Designing a minibinder against a Micrococcaceae DUF4862 domain-containing protein

The surface that the binder covers on this DUF4862 domain-containing protein is mostly loops, bordered by a helical stretch, and mixes nonpolar patches with charged side chains.

Target: MSLIVGAYPAQPEGFTQRQFFEAIAQIPAIRGLEVPYRATGGDPWPAGAPAGWSAVVTAIPGTMQRVGLDRHFGLASVDPEGRRAAIDFTAGVREYVTGLRDQGHPVEAVALHSAPPWRGAAPAFAESLAEILDWDWSGTSLVVEHCDAPRQGRDPEKGFLSIQAEIDVVRSLKDRGHGIGMLVNWARSVIETRQSRTAAEHIAYARDAGVLSGLMFSGCSGEATEFGYPWIDAHLPAVEVEGAPVSSLLNAREIARCLRAAGELPITGFKVGLPQDAVSAEDRASLLRQMCALMAANVPAGRS

Starting binder: MNEERNKIFEKYFDAIFNLADKLAGYNKSKKFLEALKKFKDLYKEVLQNASDEQIKKIEELYDEFSDLDYLRI

Predicted starting complex, target first:
């Protein structure tokens, strides 16, 4: 199994960051990184990470930063100015992708999101994606990452469109020949309903619609932990990982179930973090090593 | 002019307040506590009308709080 790893919630700052990436470069299961595009732009390729690793660029950091300043910002926004701003932001993502490719890093995909919460609609999202898909992406695919949708009586973490609305948009665009699919994040599906089985259900919905392109594991907890308040979208490791909260709902059984439901995908991996009191570069790398081992131990029989 | 600057300041203030509220549940770092102090001091300095310098400071503070919110993204 060859994994894409979202390391940026676990990576250290400052002088030990190179040591961290050098350590995870020794993990054979990793083929590439999920890297953030922030409101201020994308990070340079991490020092110490192999030049031959690929990237999946996620726009979620910049999207949430912009939504925090403008409630109308987003590719799904019913507000024309907020929607246009998000398309312009995505042009910056394309420039970052081009830069990574020019430096010799393959870019497998860009993950985009149906922001903003409360003020989004599927037709607006479809218009935005149709415009963006006409740009030259030089073979880089687009994926829509599903985040928790609003549920009555709850404040969502992200509050984006329902998975059905996202699937309908993506399927329509894929049927027209565009390179686009869905990416399911385990924790973001579970946070939405507060039920672990929702992740496999969302995987099945996207697979049955013919649009499933990716699966990324992150954990969550129904209890307060050192990662924050109950149901925080904070990328908890699986419960089997040394030092993980005992209440993490992500576990080996759920990993095996979801890998079975998904089948083989272009993008499979995980994104996990560490709280602010996290330790050495080696202990941070050990977190990712244990997650890689857990993934490998739960691959369905007969899959390479 | 004062109305426009005050709208910008209030927008950033509200965004920072929301981030800090969520961060307080899990971020105990000295960087977070220092950012909170900067935020409190800046708010006390602005009486009725934010200056251009104070606008720049609160914009920089938003970036600082956004960086501290690394787990949720």
């Amino acid at each position: 199994m060859s994994l894409i790893v979202g390391a940026y919630p676990a990576q250290p700052e400052g002088f030990t960051q190179r040591q961290f990436f050098e350590a995870i470069a020794q993990i054979p299961a990793i083929r590439g990184l999920e890297v953030p595009y922030r409101a201020t732009g994308g990070d340079p390729w991490p020092a110490g990470a192999p030049a031959g690793w690929s990237a999946v660029v996620t726009a979620i950091p910049g999207t949430m930063q912009r939504v925090g300043l403008d409630r109308h910002f987003g590719l799904a926004s019913v507000d024309p100015e907020g929607r246009r701003a998000a398309i312009d932001f995505t042009a910056g993502v394309r420039e970052y992708v081009t830069g990574l490719r020019d430096q010799g890093h393959p870019v497998e995909a860009v993950a985009l999101h149906s922001a903003p919460p409360w003020r989004g609609a599927a037709p607006a999202f479809a218009e935005s994606l149709a415009e963006i898909l006409d740009w030259d992406w030089s073979g880089t695919s687009l994926v829509v990452e599903h985040c928790d949708a609003p549920r009555q009586g709850r404040d969502p973490e992200k509050g984006f469109l329902s998975i059905q609305a996202e699937i309908d948009v993506v399927r329509s665009l894929k049927d027209r020949g565009h390179g686009i699919g869905m990416l399911v994040n385990w924790a973001r599906s579970v946070i939405e309903t507060r039920q672990s089985r929702t992740a496999a259900e969302h995987i099945a919905y996207a697979r049955d619609a013919g649009v499933l392109s990716g699966l990324m594991f992150s954990g969550c907890s129904g209890e307060a932990t050192e990662f924050g308040y109950p149901w925080i979208d904070a990328h908890l490791p699986a419960v089997e990982v040394e030092g993980a909260p005992v209440s993490s709902l992500l576990n080996a059984r759920e990993i095996a179930r979801c890998l079975r439901a998904a089948g083989e995908l272009p993008i499979t991996g995980f994104k996990v973090g560490l709280p602010q009191d996290a330790v050495s570069a080696e202990d941070r790398a050990s977190l990712l090593r244990q997650m890689c081992a857990l993934m490998a131990a739960n691959v369905p029989a007969g899959r390479s | 002019m004062n109305e426009e600057r005050n709208k910008i300041f209030e927008k950033y203030f509200d965004a920072i307040f929301n981030l800090a509220d969520k961060l307080a549940g899990y971020n105990k770092s000295k960087k977070f506590l220092e950012a909170l102090k900067k935020f409190k001091d800046l708010y006390k300095e602005v009486l009725q009308n934010a200056s251009d310098e104070q606008i720049k400071k609160i914009e920089e503070l938003y970036d600082e709080f956004s960086d501290l919110d690394y787990l949720r993204i």

The 73-residue binder has three helices and a short tail, residues 70 to 73, that lies against the target's loops. All structures and effects here come from computational prediction, not measurement. Each round makes swaps in the parent, the best design so far.

1. Problem: What does Y26I/K30E/Y70W/I73L do to the starting binder? Solution: Predicted affinity decreases sharply. In the parent, binder Y26 rests on target G228 and I232, Y70 on target P9, and I73 on target Y8 and P61. The variant cannot be placed reliably, so its contacts are unknown and no single swap can be blamed.

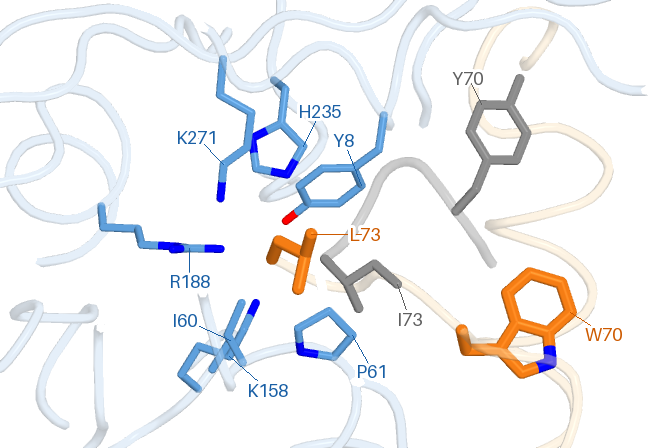
I73L and Y70W near target Y8, P61 and H235, with old side chains gray, new ones orange and target residues blue. These views use one predicted model apiece and draw its polar contacts as dashes; the description keeps to bonds found in a majority of the models.

2. Problem: How does I73T, at the tail's tip, fare? Solution: It ranks better and becomes the parent. Threonine keeps the contact with target P61 and the backbone hydrogen bonds to Y8 and K271, and trades packing against Y8 for a backbone hydrogen bond to target R188. A smaller, polar residue may settle more easily beside these basic groups.

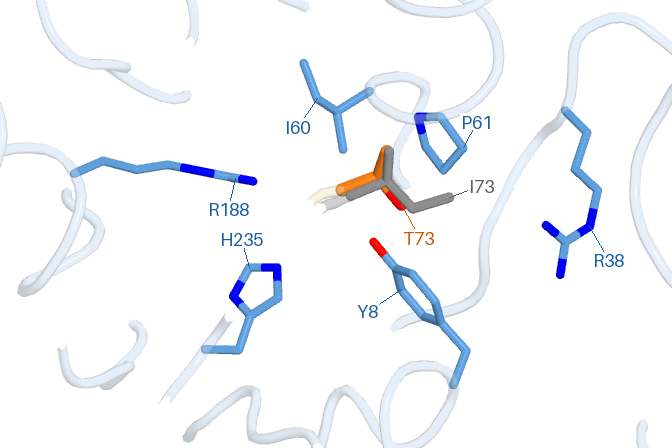
I73T with target Y8, P61 and R188.

3. Problem: What follows from G25K/E34D/Q48K/D67E? Solution: Predicted affinity increases, and all four swaps carry forward. In helix 1, K25 gains a contact with target Y229. In helix 3, the longer E67 keeps the salt bridge to target R38 and now also lies against it. Binder positions 34 and 48 make no lasting contact, so the other two are likelier contributors, though neither is tested alone.

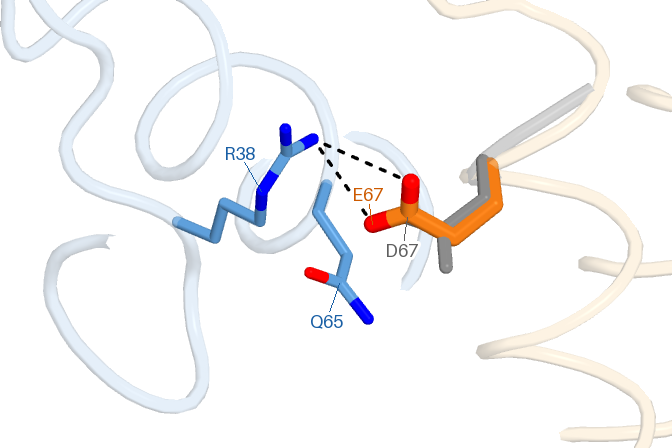
D67E with target R38 and Q65.

4. Problem: What is the effect of L71G in the tail? Solution: The variant is predicted to bind worse. Leucine sits against target A234, G273 and L274, with a backbone hydrogen bond to H235, whereas glycine only grazes target K158 and D233. Binder R72 also loses its salt bridge to target E157, suggesting that the leucine steadies the tail.

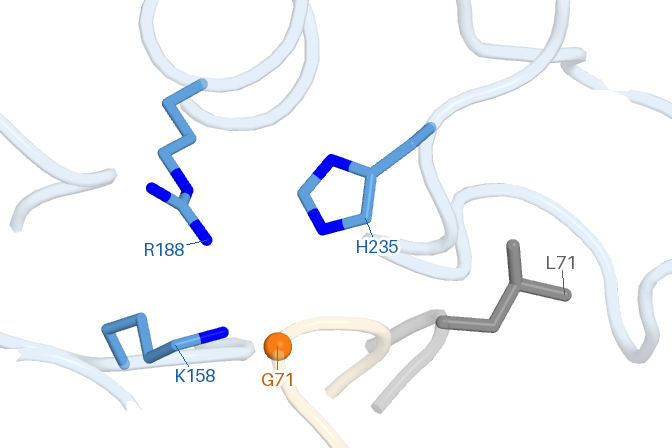
L71G near target K158 and H235, with the old binder laid onto the new pose.

5. Problem: How does D63W in helix 3 compare with the parent? Solution: Predicted affinity is higher, and the swap is kept. Aspartate hardly reaches target T40, while tryptophan spreads over target A39, Q65 and L69. Its broad ring probably buries surface that the short, charged side chain leaves exposed.

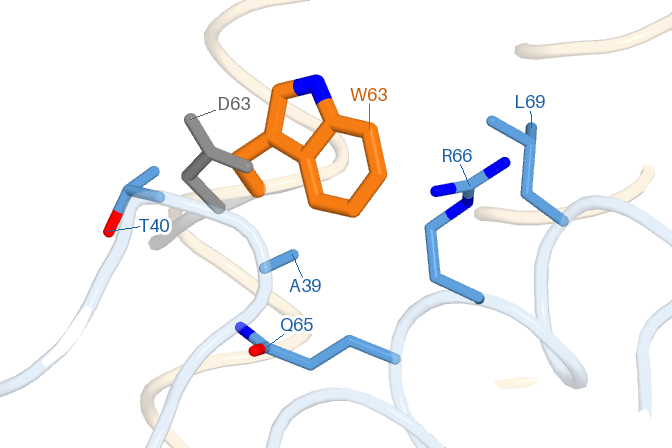
D63W with target A39, Q65 and L69.

6. Problem: What happens with Y26G, in the loop after helix 1? Solution: It ranks far worse. Tyrosine leans on target I232, but glycine merely brushes G228, and binder A15 and Y62 lose interactions with target L69. Removing the ring probably costs packing and loosens the loop.

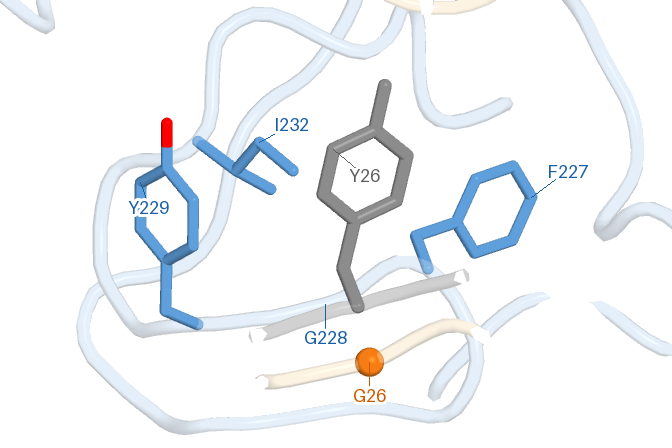
Y26G with target G228, Y229 and I232.

7. Problem: Where does A15F/K31L/Y62W/R72L rank? Solution: Far worse than the parent. The swaps enlarge two residues touching target L69 and remove the charges that pair binder K31 with target E13 and binder R72 with target E157. Crowding or lost salt bridges could be responsible, but no dependable model of the complex emerges to distinguish them.

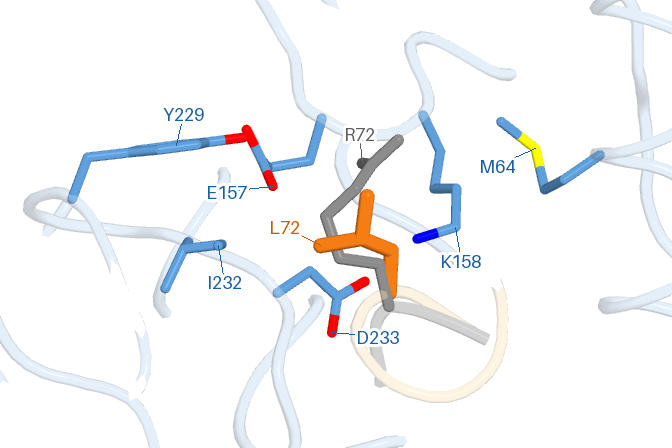
R72L with target E157, K158 and I232.

8. Problem: Does S29I, in the loop before helix 2, change anything? Solution: Predicted affinity is much lower. Neither serine nor isoleucine touches the target consistently, so the contacts do not explain this. The branched side chain might disturb the binder's own loop.

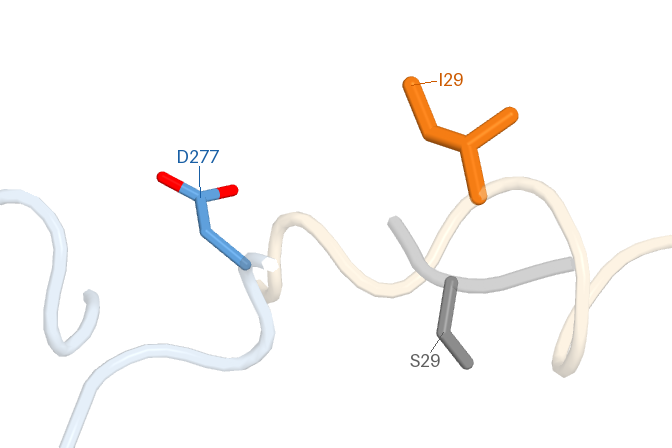
S29I with target D277.

9. Problem: What does K11V do in helix 1? Solution: It is predicted to be tolerated, ranking about level with the parent, which stays. Lysine lies against target L69 and the shorter valine scarcely meets it, so this particular contact seems to contribute little.

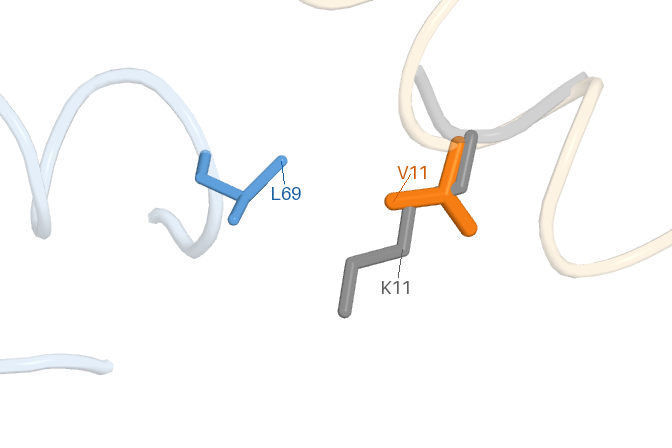
K11V with target L69.

10. Problem: How does the tail respond to L71I? Solution: Predicted affinity is essentially unchanged, and leucine is retained. Isoleucine keeps the contact with target A234, exchanges G273 for P9, and makes a backbone hydrogen bond to target H235. Together with round 4, this suggests that the position needs nonpolar bulk but accepts more than one shape.

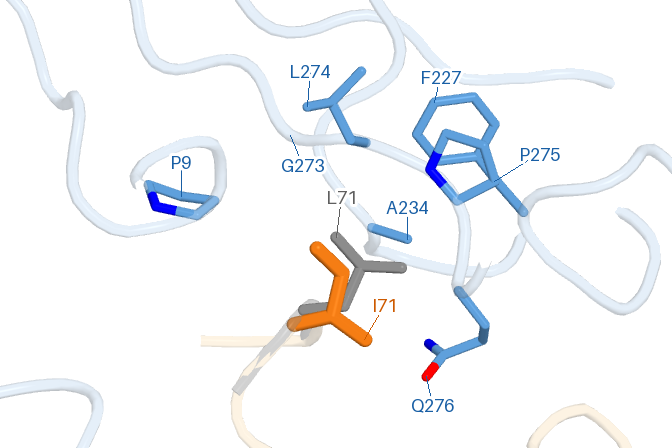
L71I with target P9, A234 and G273.

11. Problem: What comes of R72N, one position along? Solution: The swap is predicted to be highly damaging. Arginine forms a salt bridge with target E157, lies along I232 and D233, and makes a backbone hydrogen bond to K158 despite their like charges. Asparagine loses all of these and only skims target P61, M64 and Q65. Arginine's reach and charge probably help position the tail.

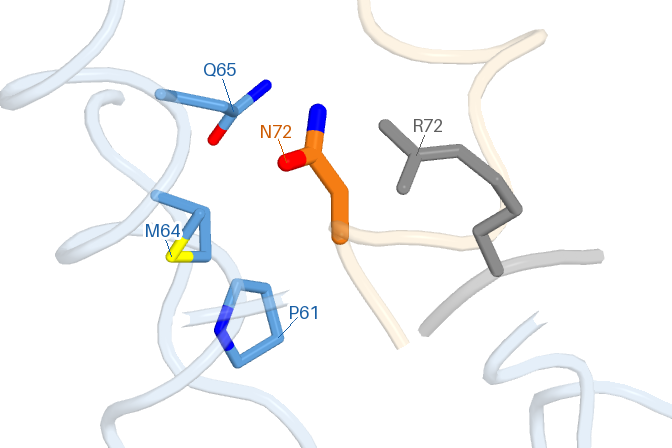
R72N near target P61, M64 and Q65, with the old binder laid onto the new pose.

12. Problem: How does K11L/Y12F/R72L/T73I fare? Solution: It is predicted to bind far worse. Two swaps alter helix 1 beside target L69, another removes the arginine paired with target E157, and the last undoes round 2. The variant's placement is too uncertain to read contacts from, although rounds 2 and 11 cast suspicion on the tail swaps.

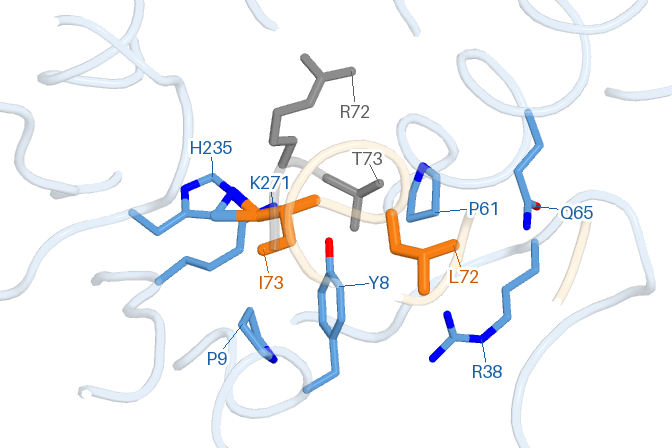
T73I and R72L with target Y8, P61 and K271.

13. Problem: What is the result of K11E/N18H/K31L/E67V, spread over all three helices? Solution: Predicted affinity decreases greatly. None of the new residues holds a contact with the target. The salt bridges to target E13 and R38 disappear, as does binder K11's contact with target L69. Given round 9, the lost charge pairs are a likelier cause than that lost packing, but the swaps are not separated.

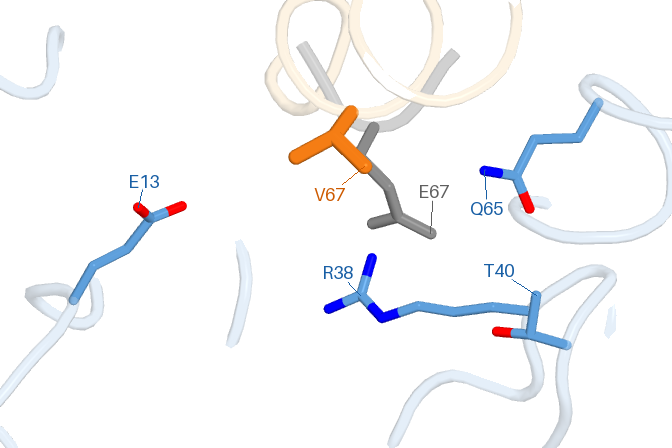
E67V with target R38 and Q65.

14. Problem: What does Y12I/W63F/E67R/R72Q do? Solution: The design ranks much worse. Binder I12 and F63 still cover target L69. Binder R67 finds a salt bridge to target E13 but puts positive charge beside target R38, while Q72 lies against target M64 and Q65, without arginine's pairing to E157. The charge changes plausibly hurt, though no swap is isolated.

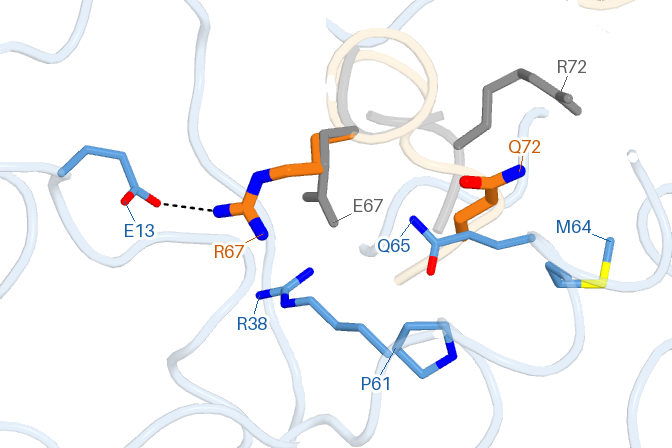
R72Q and E67R near target E13, R38 and M64, with the old binder laid onto the new pose.

The best design is the parent from round 5, carrying G25K/E34D/Q48K/D63W/D67E/I73T. It ranks far better than the start, and its interface is modelled with confidence.

Final binder: MNEERNKIFEKYFDAIFNLADKLAKYNKSKKFLDALKKFKDLYKEVLKNASDEQIKKIEELYWEFSELDYLRT

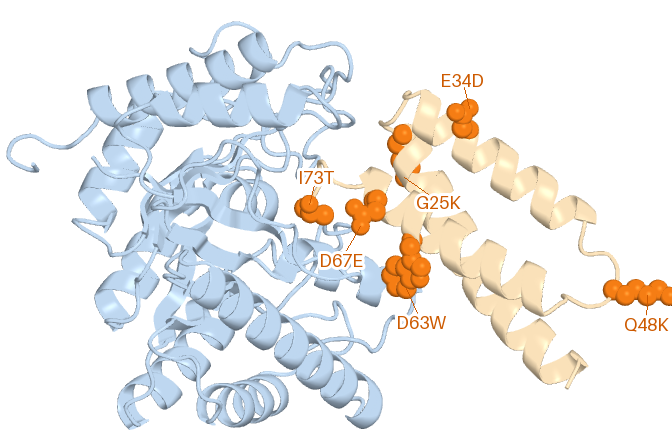
The final complex, with the target pale blue, the binder pale orange and side chains that differ from the start as orange spheres.

Against this target, the predictions favor a tail with leucine or isoleucine at 71 against target A234, arginine at 72 reaching target E157, and threonine over isoleucine at 73, whose backbone bonds to target Y8, R188 and K271. They also favor aromatic rings at binder 26, on target I232, and at binder 63, where tryptophan joins Y12, A15 and Y62 around target L69. An acid at binder 67 facing target R38, and lysines at 25 and 31 facing target Y229 and E13, look useful, though that evidence comes only from combined swaps. The predictions argue against glycine at 26 or 71, isoleucine at 29, replacing R72 and, more tentatively, positive charge next to target R38.